# Side-chain swaps in an antibody Fv against a protein adenylyltransferase

The target was a protein adenylyltransferase. Its binding site lay mainly along a helix bearing hydrophobic and acidic side chains, and continued into the following loop.

Target sequence: MVENSPVAPSRDTIQFMAILRQNLPEISRKYKVSYLGIFGSYVRGEQGPESDLDILVEFEEAPGFFEYIQLEDYLSEILGVKVDLVMKSALKPAIGKHILEEVVAV

Starting Fv: VH: QVQLVQSGAEVKKPGASVKVSCKAFGYTFLISNIHWVRQAPGQGLEWVGWIKLSSGLTNYAQKFQGRVTMTRDTSISTAYMELSRLRSDDTAVYYCARFSQVLLALDIWGQGTMVTVSS VL: DIQMTQSPSSVSASVGDRVTIACRASESIGDELNWYQQRPGKAPQLLIYAFSTLQSGVPSRFSGSGSGTDFTLTINSLQPEDFATYYCQQGSNMVITFGGGTKLEIK

Computed backbone of the complex, before any changes:
Amino acid sequence: MVENSPVAPSRDTIQFMAILRQNLPEISRKYKVSYLGIFGSYVRGEQGPESDLDILVEFEEAPGFFEYIQLEDYLSEILGVKVDLVMKSALKPAIGKHILEEVVAV
Amino acid sequence: QVQLVQSGAEVKKPGASVKVSCKAFGYTFLISNIHWVRQAPGQGLEWVGWIKLSSGLTNYAQKFQGRVTMTRDTSISTAYMELSRLRSDDTAVYYCARFSQVLLALDIWGQGTMVTVSS
Amino acid sequence: DIQMTQSPSSVSASVGDRVTIACRASESIGDELNWYQQRPGKAPQLLIYAFSTLQSGVPSRFSGSGSGTDFTLTINSLQPEDFATYYCQQGSNMVITFGGGTKLEIK
């Protein structure tokens, strides 16, 4: 049993997951994304009104700087919340372990 | 209703600086980029640059590099453009506009701010 | 940077006329071409995005077409409110270039 799944996901988290799944084919094709997952306060049920939505990403091909920003902006726009996009390859080992234990795959 | 409201007209002397504000209403300020576009009297539209409101990251047109600074104050949903070392050919209306990453277009425009540079 | 050339620079027409405005890019820009309308004394407004898709609220007498380097805005059956300046614009890569504009005047 993995602690990555919340006991009762929030209404917002359910809505975010639905939107991401609906758009995943386009996101994967246009931005060369191989993995998306939600983590952080929204998964733990600790979010406030001003909380960013933390999204973990992996790419098939390393993106350019502006391409990465464009994806983050696109995600923020379709979700209606400020997205903090985090590359799995940028995680430090200790923090990365905690994130990977809680992340909910799209 | 979604809108961008800009500060009022400015008259400046050559060599001075001007700072134009752009306040957002009716949408989540931090999830968009603001572009600045200027228009000299009787002329076309000229792109100045953009600011990513969530991070403060900027990208300026080469022509303005070194003279323009774009900032924001997220607590009051306001973006700013400052242009220094003004010249008479900087006389223009300066617009802010929201860039939609879904449309890939400037979908909401401010009303414009007239900046006049004269001796 | 990509250069955007509009033609004509101005056109004089009557209510009810059909007008065509051209925009050419110095290199291929794919589908990422937008059109803006600017009425006298007003800010520009988004008219068409993705070269042919009408923004919400834009009348069907407006249409966009083209691909690659050559794009066209067409206005069928001109109305009094259509007398304005029209700009094409490219730039999905965080650098924006506008065409020089086409002023549409009443004859």

All structures and outcomes were computed, not measured, with each change in binding reflecting how a structure prediction model scored the interface. HC and LC mark the antibody's heavy and light chains, each numbered sequentially, and residues without a prefix belong to the target.

In the starting model, CDR-H1 lay against target S76 and the G80–K82 loop, CDR-H2 supplied a lysine to E72 and D73, and CDR-H3 hydrogen-bonded to E77. Both chains touched F66. Each swap was made on the reference, meaning the best design so far.

## Step 1: HC Q101N

HC Q101N was expected to reduce affinity sharply. In CDR-H3, the glutamine had rested against target Q70, D73 and Y74, with a backbone hydrogen bond to E77. Asparagine offered the same amide one carbon closer to the main chain, but the variant could not be placed reliably, leaving the cause unclear. The starting design remained the reference.

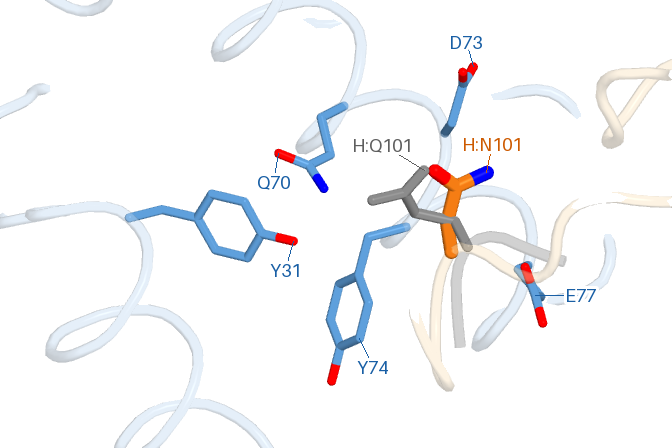
HC Q101N, with the old side chain in gray, the new one in orange, and target Y31, Q70, D73, Y74 and E77 in blue. Only one of the repeated predictions is pictured each time, with dashes for its possible hydrogen bonds; the discussion ignores those that don't recur across predictions.

## Step 2: HC S100Y

The neighboring swap, HC S100Y, was far inferior by the score and was dropped. Serine had formed a hydrogen bond with target E77. Tyrosine also carries a hydroxyl, but at the end of a rigid ring that may have been unable to present it to the carboxylate. No dependable pose was available to check this.

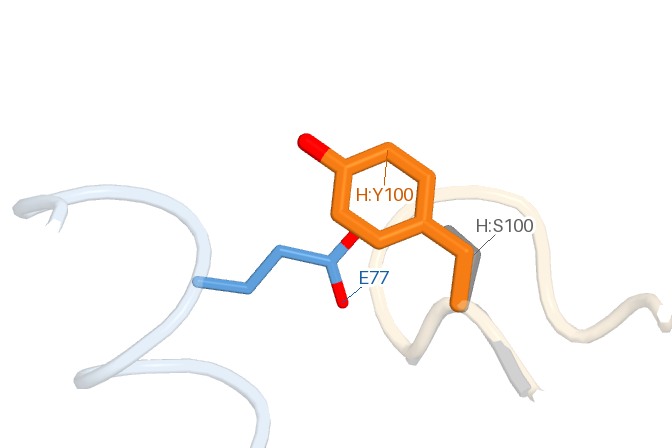
HC S100Y laid onto the earlier design's pose, beside target E77.

## Step 3: HC V102M

A large loss of affinity was predicted for HC V102M, so valine stayed. This CDR-H3 residue had packed against target Y74 and E77 and made another backbone hydrogen bond to E77. The methionine variant's placement was uncertain. Possibly a compact, branched side chain supported that backbone geometry better than a long, flexible one.

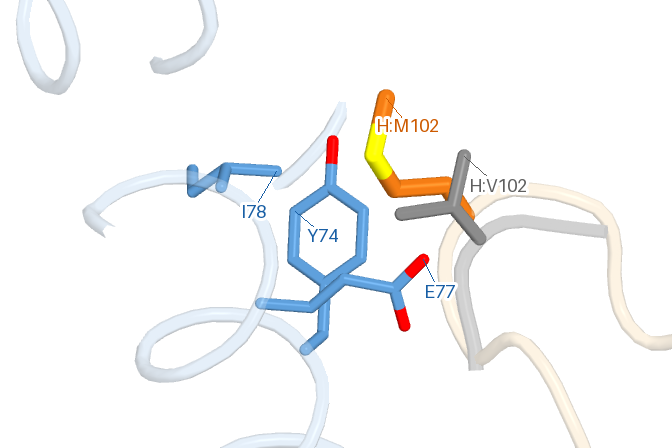
HC V102M with target Y74, E77 and I78.

## Step 4: HC L30D

HC L30D, in CDR-H1, was inferior by the score and was not kept. Leucine had leaned on target K82. Aspartate could in principle pair with that lysine, but no trustworthy pose emerged to support a salt bridge. Much of a lysine side chain is hydrocarbon, which may explain why a nonpolar partner suited it.

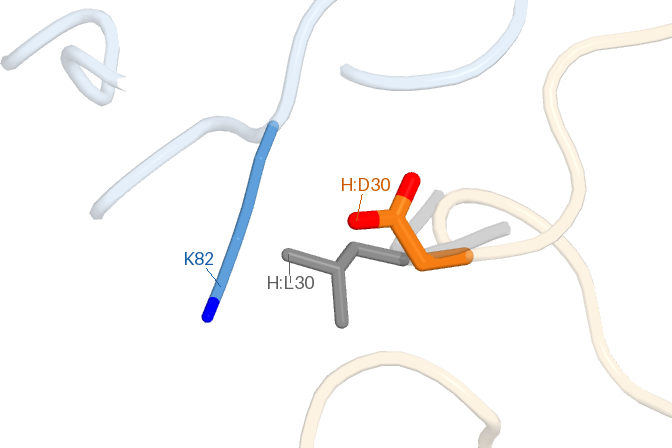
HC L30D beside target K82.

## Step 5: LC M94D

With LC M94D, affinity was expected to fall steeply, and the reference stood. The CDR-L3 methionine had lain against the ring of target F66. The model could not settle on a binding arrangement for the variant, but a carboxylate would probably have shed water at this hydrophobic spot with little in return.

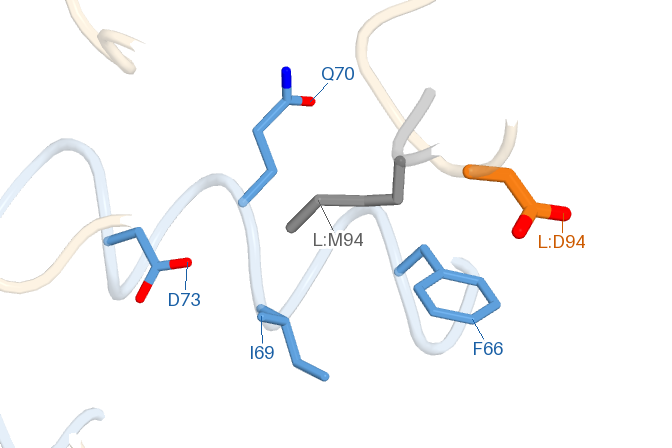
LC M94D with target F66, I69, Q70 and D73.

## Step 6: HC S32Y

HC S32Y was expected to enhance affinity greatly. The CDR-H1 serine had made no consistent target contact, whereas tyrosine reached E77 and packed against it. Adjacent HC I31 gained contact with E77 too. The ring plausibly filled space beside a glutamate already held by CDR-H3. This variant became the reference.

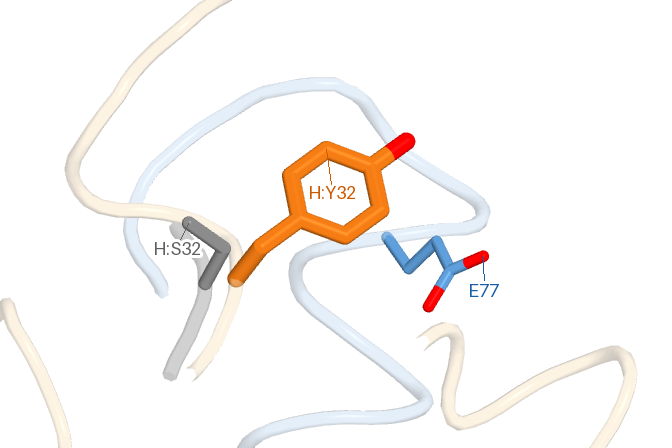
HC S32Y beside target E77.

## Step 7: HC I31S

By the score, HC I31S was far inferior to the new reference. Isoleucine had spanned target S76, E77, G80 and V81, where the helix gave way to the loop. Serine touched only S76, hydrogen-bonding to its backbone, and the pose shifted. The added bond apparently could not replace broad nonpolar packing, and isoleucine was retained.

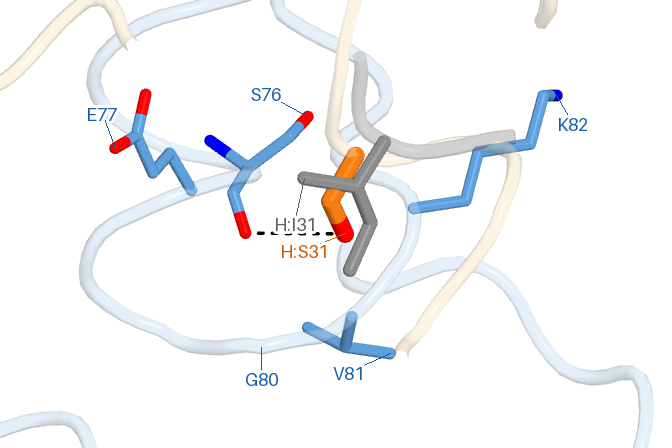
HC I31S with target S76, E77, G80, V81 and K82.

## Step 8: HC Q101R

HC Q101R brought a severe drop in predicted affinity and was set aside. Glutamine's partners had included target D73 and E77 as well as Q70 and Y74, so a positive charge might have seemed complementary. Yet the variant had no reliable pose. Arginine may have been too large to sit so close to the helix, whatever its charge.

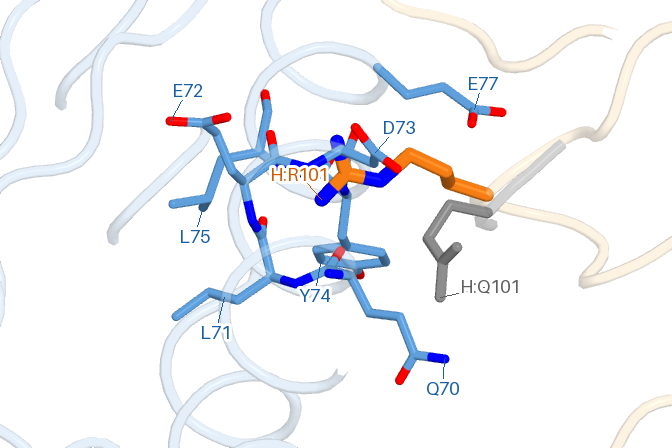
HC Q101R laid onto the earlier design's pose, with target Q70, L71, E72, D73, Y74, L75 and E77.

## Step 9: HC W50S

In CDR-H2, HC W50S was expected to reduce affinity substantially. Tryptophan had pressed against target F66, while serine found no lasting partner. Elsewhere, HC N33 lost its hydrogen bond to D73, and HC I31 traded contact with E77 for K82. The indole was kept, and it seemed both to cover F66 and to steady the wider interface.

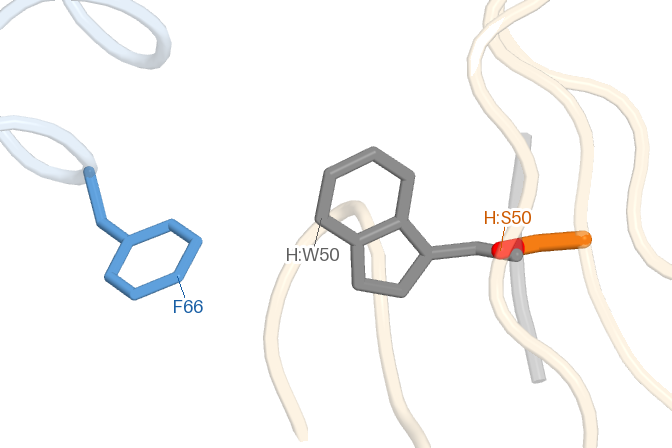
HC W50S beside target F66.

## Step 10: HC I31V

HC I31V left predicted affinity essentially unchanged. Valine preserved isoleucine's packing with target S76 and V81, though not with E77 or G80. Set beside the serine result, this suggested that a branched nonpolar group bridging S76 and V81 was sufficient. With no clear gain, the reference kept isoleucine.

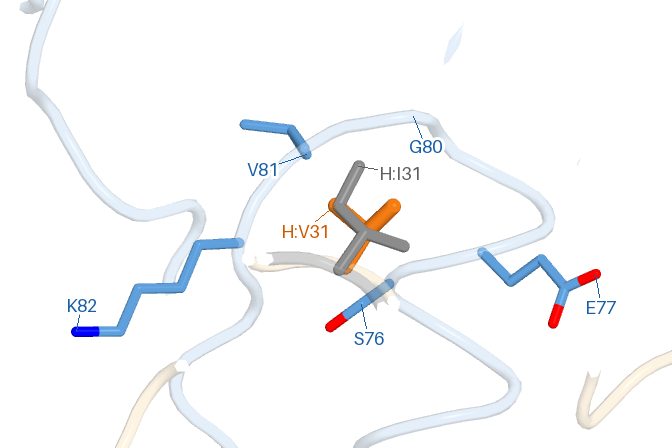
HC I31V with target S76, E77, G80, V81 and K82.

## Step 11: HC S54W

The HC S54W variant was inferior by the score and went no further. Like serine, tryptophan at this CDR-H2 position contacted target K82, but nearby HC K52 lost its salt bridge to E72. Accommodating the ring may have disturbed that charge pair without adding a new partner.

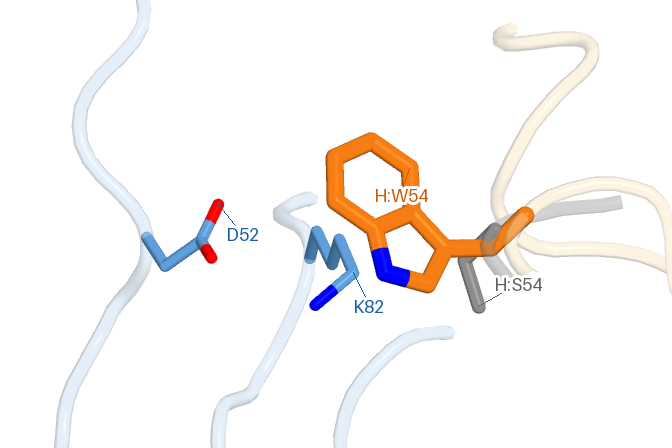
HC S54W with target D52 and K82.

## Step 12: HC K52N

Much weaker binding was expected from HC K52N, so lysine remained. It had lain along target I69 and formed salt bridges with E72 and D73. The variant's pose was unresolved, but a short, neutral asparagine presumably lacked both the reach and the charge to serve this acidic pair.

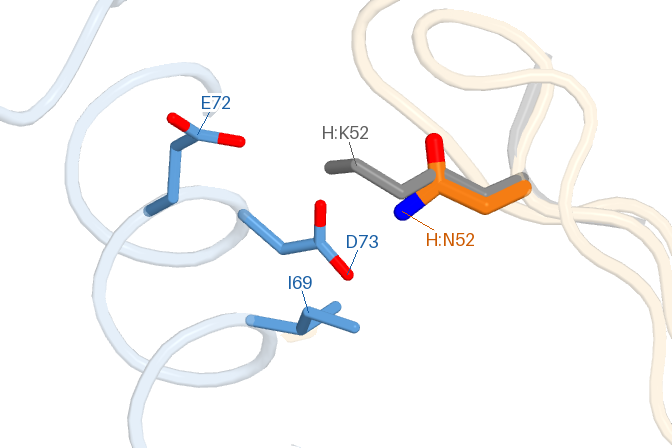
HC K52N laid onto the earlier design's pose, with target I69, E72 and D73.

## Step 13: HC Q101A

HC Q101A was superior by the score and joined HC S32Y in the reference. Alanine gave up glutamine's contact with target Q70 but preserved the packing against D73 and Y74 and the backbone hydrogen bond to E77. HC I31 also lost contact with E77.

These losses did not explain the gain. Given the asparagine and arginine results, one inference was that a methyl group fitted against the helix more easily than a larger polar group.

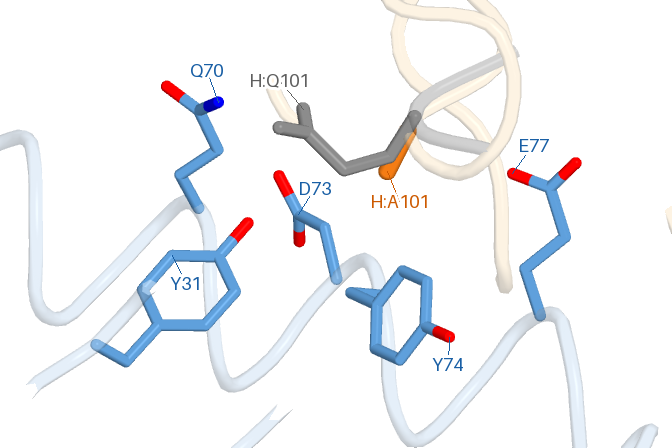
HC Q101A with target Y31, Q70, D73, Y74 and E77.

## Step 14: HC L104A

HC L104A, also in CDR-H3, was expected to reduce affinity greatly and was discarded. In the reference, leucine had packed against target Q70, whereas alanine made no persistent contact. Trimming the side chain may have opened a gap over Q70 or removed support for the loop itself.

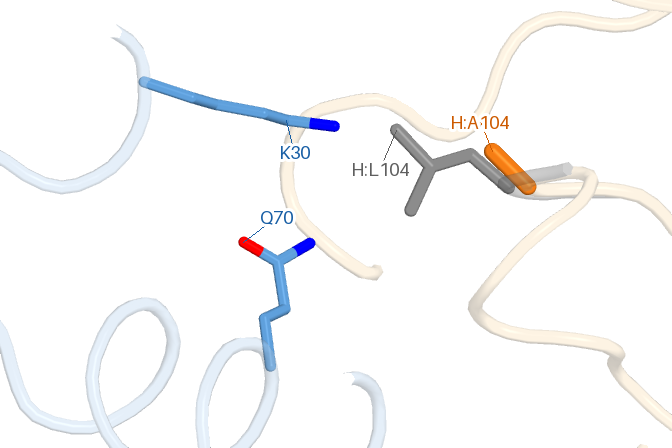
HC L104A with target K30 and Q70.

## Step 15: LC G91M

Enhanced affinity was predicted for LC G91M, which was carried forward into the reference. The CDR-L3 glycine had no regular target partner, and methionine only grazed Q70. So faint a contact hardly accounted for the result. The side chain might instead have restrained the loop or filled space within the antibody.

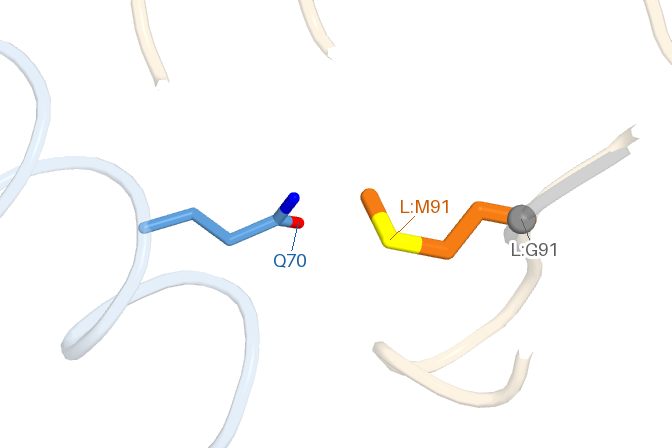
LC G91M beside target Q70.

## Step 16: HC S100R

HC S100R was about level with the reference by the score, and serine stayed. Arginine replaced the hydrogen bond to target E77 with packing and a salt bridge, a benefit perhaps offset by the cost of ordering a long side chain. Its tolerance suggested that tyrosine, tried on an earlier reference, had suffered from its shape or chemistry more than its size.

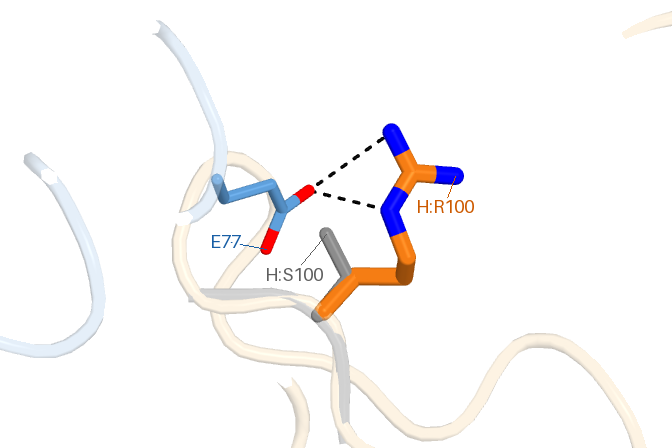
HC S100R beside target E77.

## The final design: HC S32Y + HC Q101A + LC G91M

The best design combined HC S32Y + HC Q101A + LC G91M. It was far superior to the start by the score, and its interface was predicted with confidence.

Final Fv: VH: QVQLVQSGAEVKKPGASVKVSCKAFGYTFLIYNIHWVRQAPGQGLEWVGWIKLSSGLTNYAQKFQGRVTMTRDTSISTAYMELSRLRSDDTAVYYCARFSAVLLALDIWGQGTMVTVSS VL: DIQMTQSPSSVSASVGDRVTIACRASESIGDELNWYQQRPGKAPQLLIYAFSTLQSGVPSRFSGSGSGTDFTLTINSLQPEDFATYYCQQMSNMVITFGGGTKLEIK

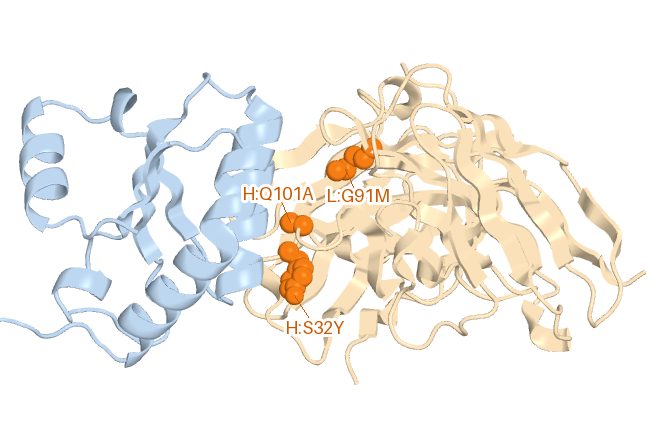
The whole final complex, with the target in pale blue, the binder in pale orange and the side chains that differ from the start as orange spheres.

## What the target wanted from a binder

At the acidic center of the site, the predictions favored a long, positive side chain at HC K52 for target E72 and D73, accompanied by a hydrogen bond from HC N33 to D73. Around E77 they favored an aromatic ring at HC Y32, serine or arginine at HC position 100, and compact nonpolar residues at HC A101 and HC V102, which combined backbone hydrogen bonds to E77 with packing against Y74.

On either side, the predictions favored hydrophobic cover. HC W50 and LC M94 met target F66, while isoleucine or valine at HC position 31 bridged S76 and V81. Leucine was preferred at HC positions 30 and 104, and methionine at LC position 91, although none was a prominent contact in the final model. That model also placed HC L57 on F65 and I69, HC N59 and LC N93 on F66, and LC E32 in a salt bridge with K30, but no swap tested these.

The changes to avoid, by the same predictions, were shrinking the large hydrophobic contacts, replacing nonpolar contacts with serine or aspartate, and exchanging HC K52 for a short, neutral residue. Also disfavored were aromatic rings at HC positions 54 and 100, asparagine or arginine at HC position 101, and methionine at HC position 102. Adding a charge near an opposite one on the target was not enough to raise predicted affinity.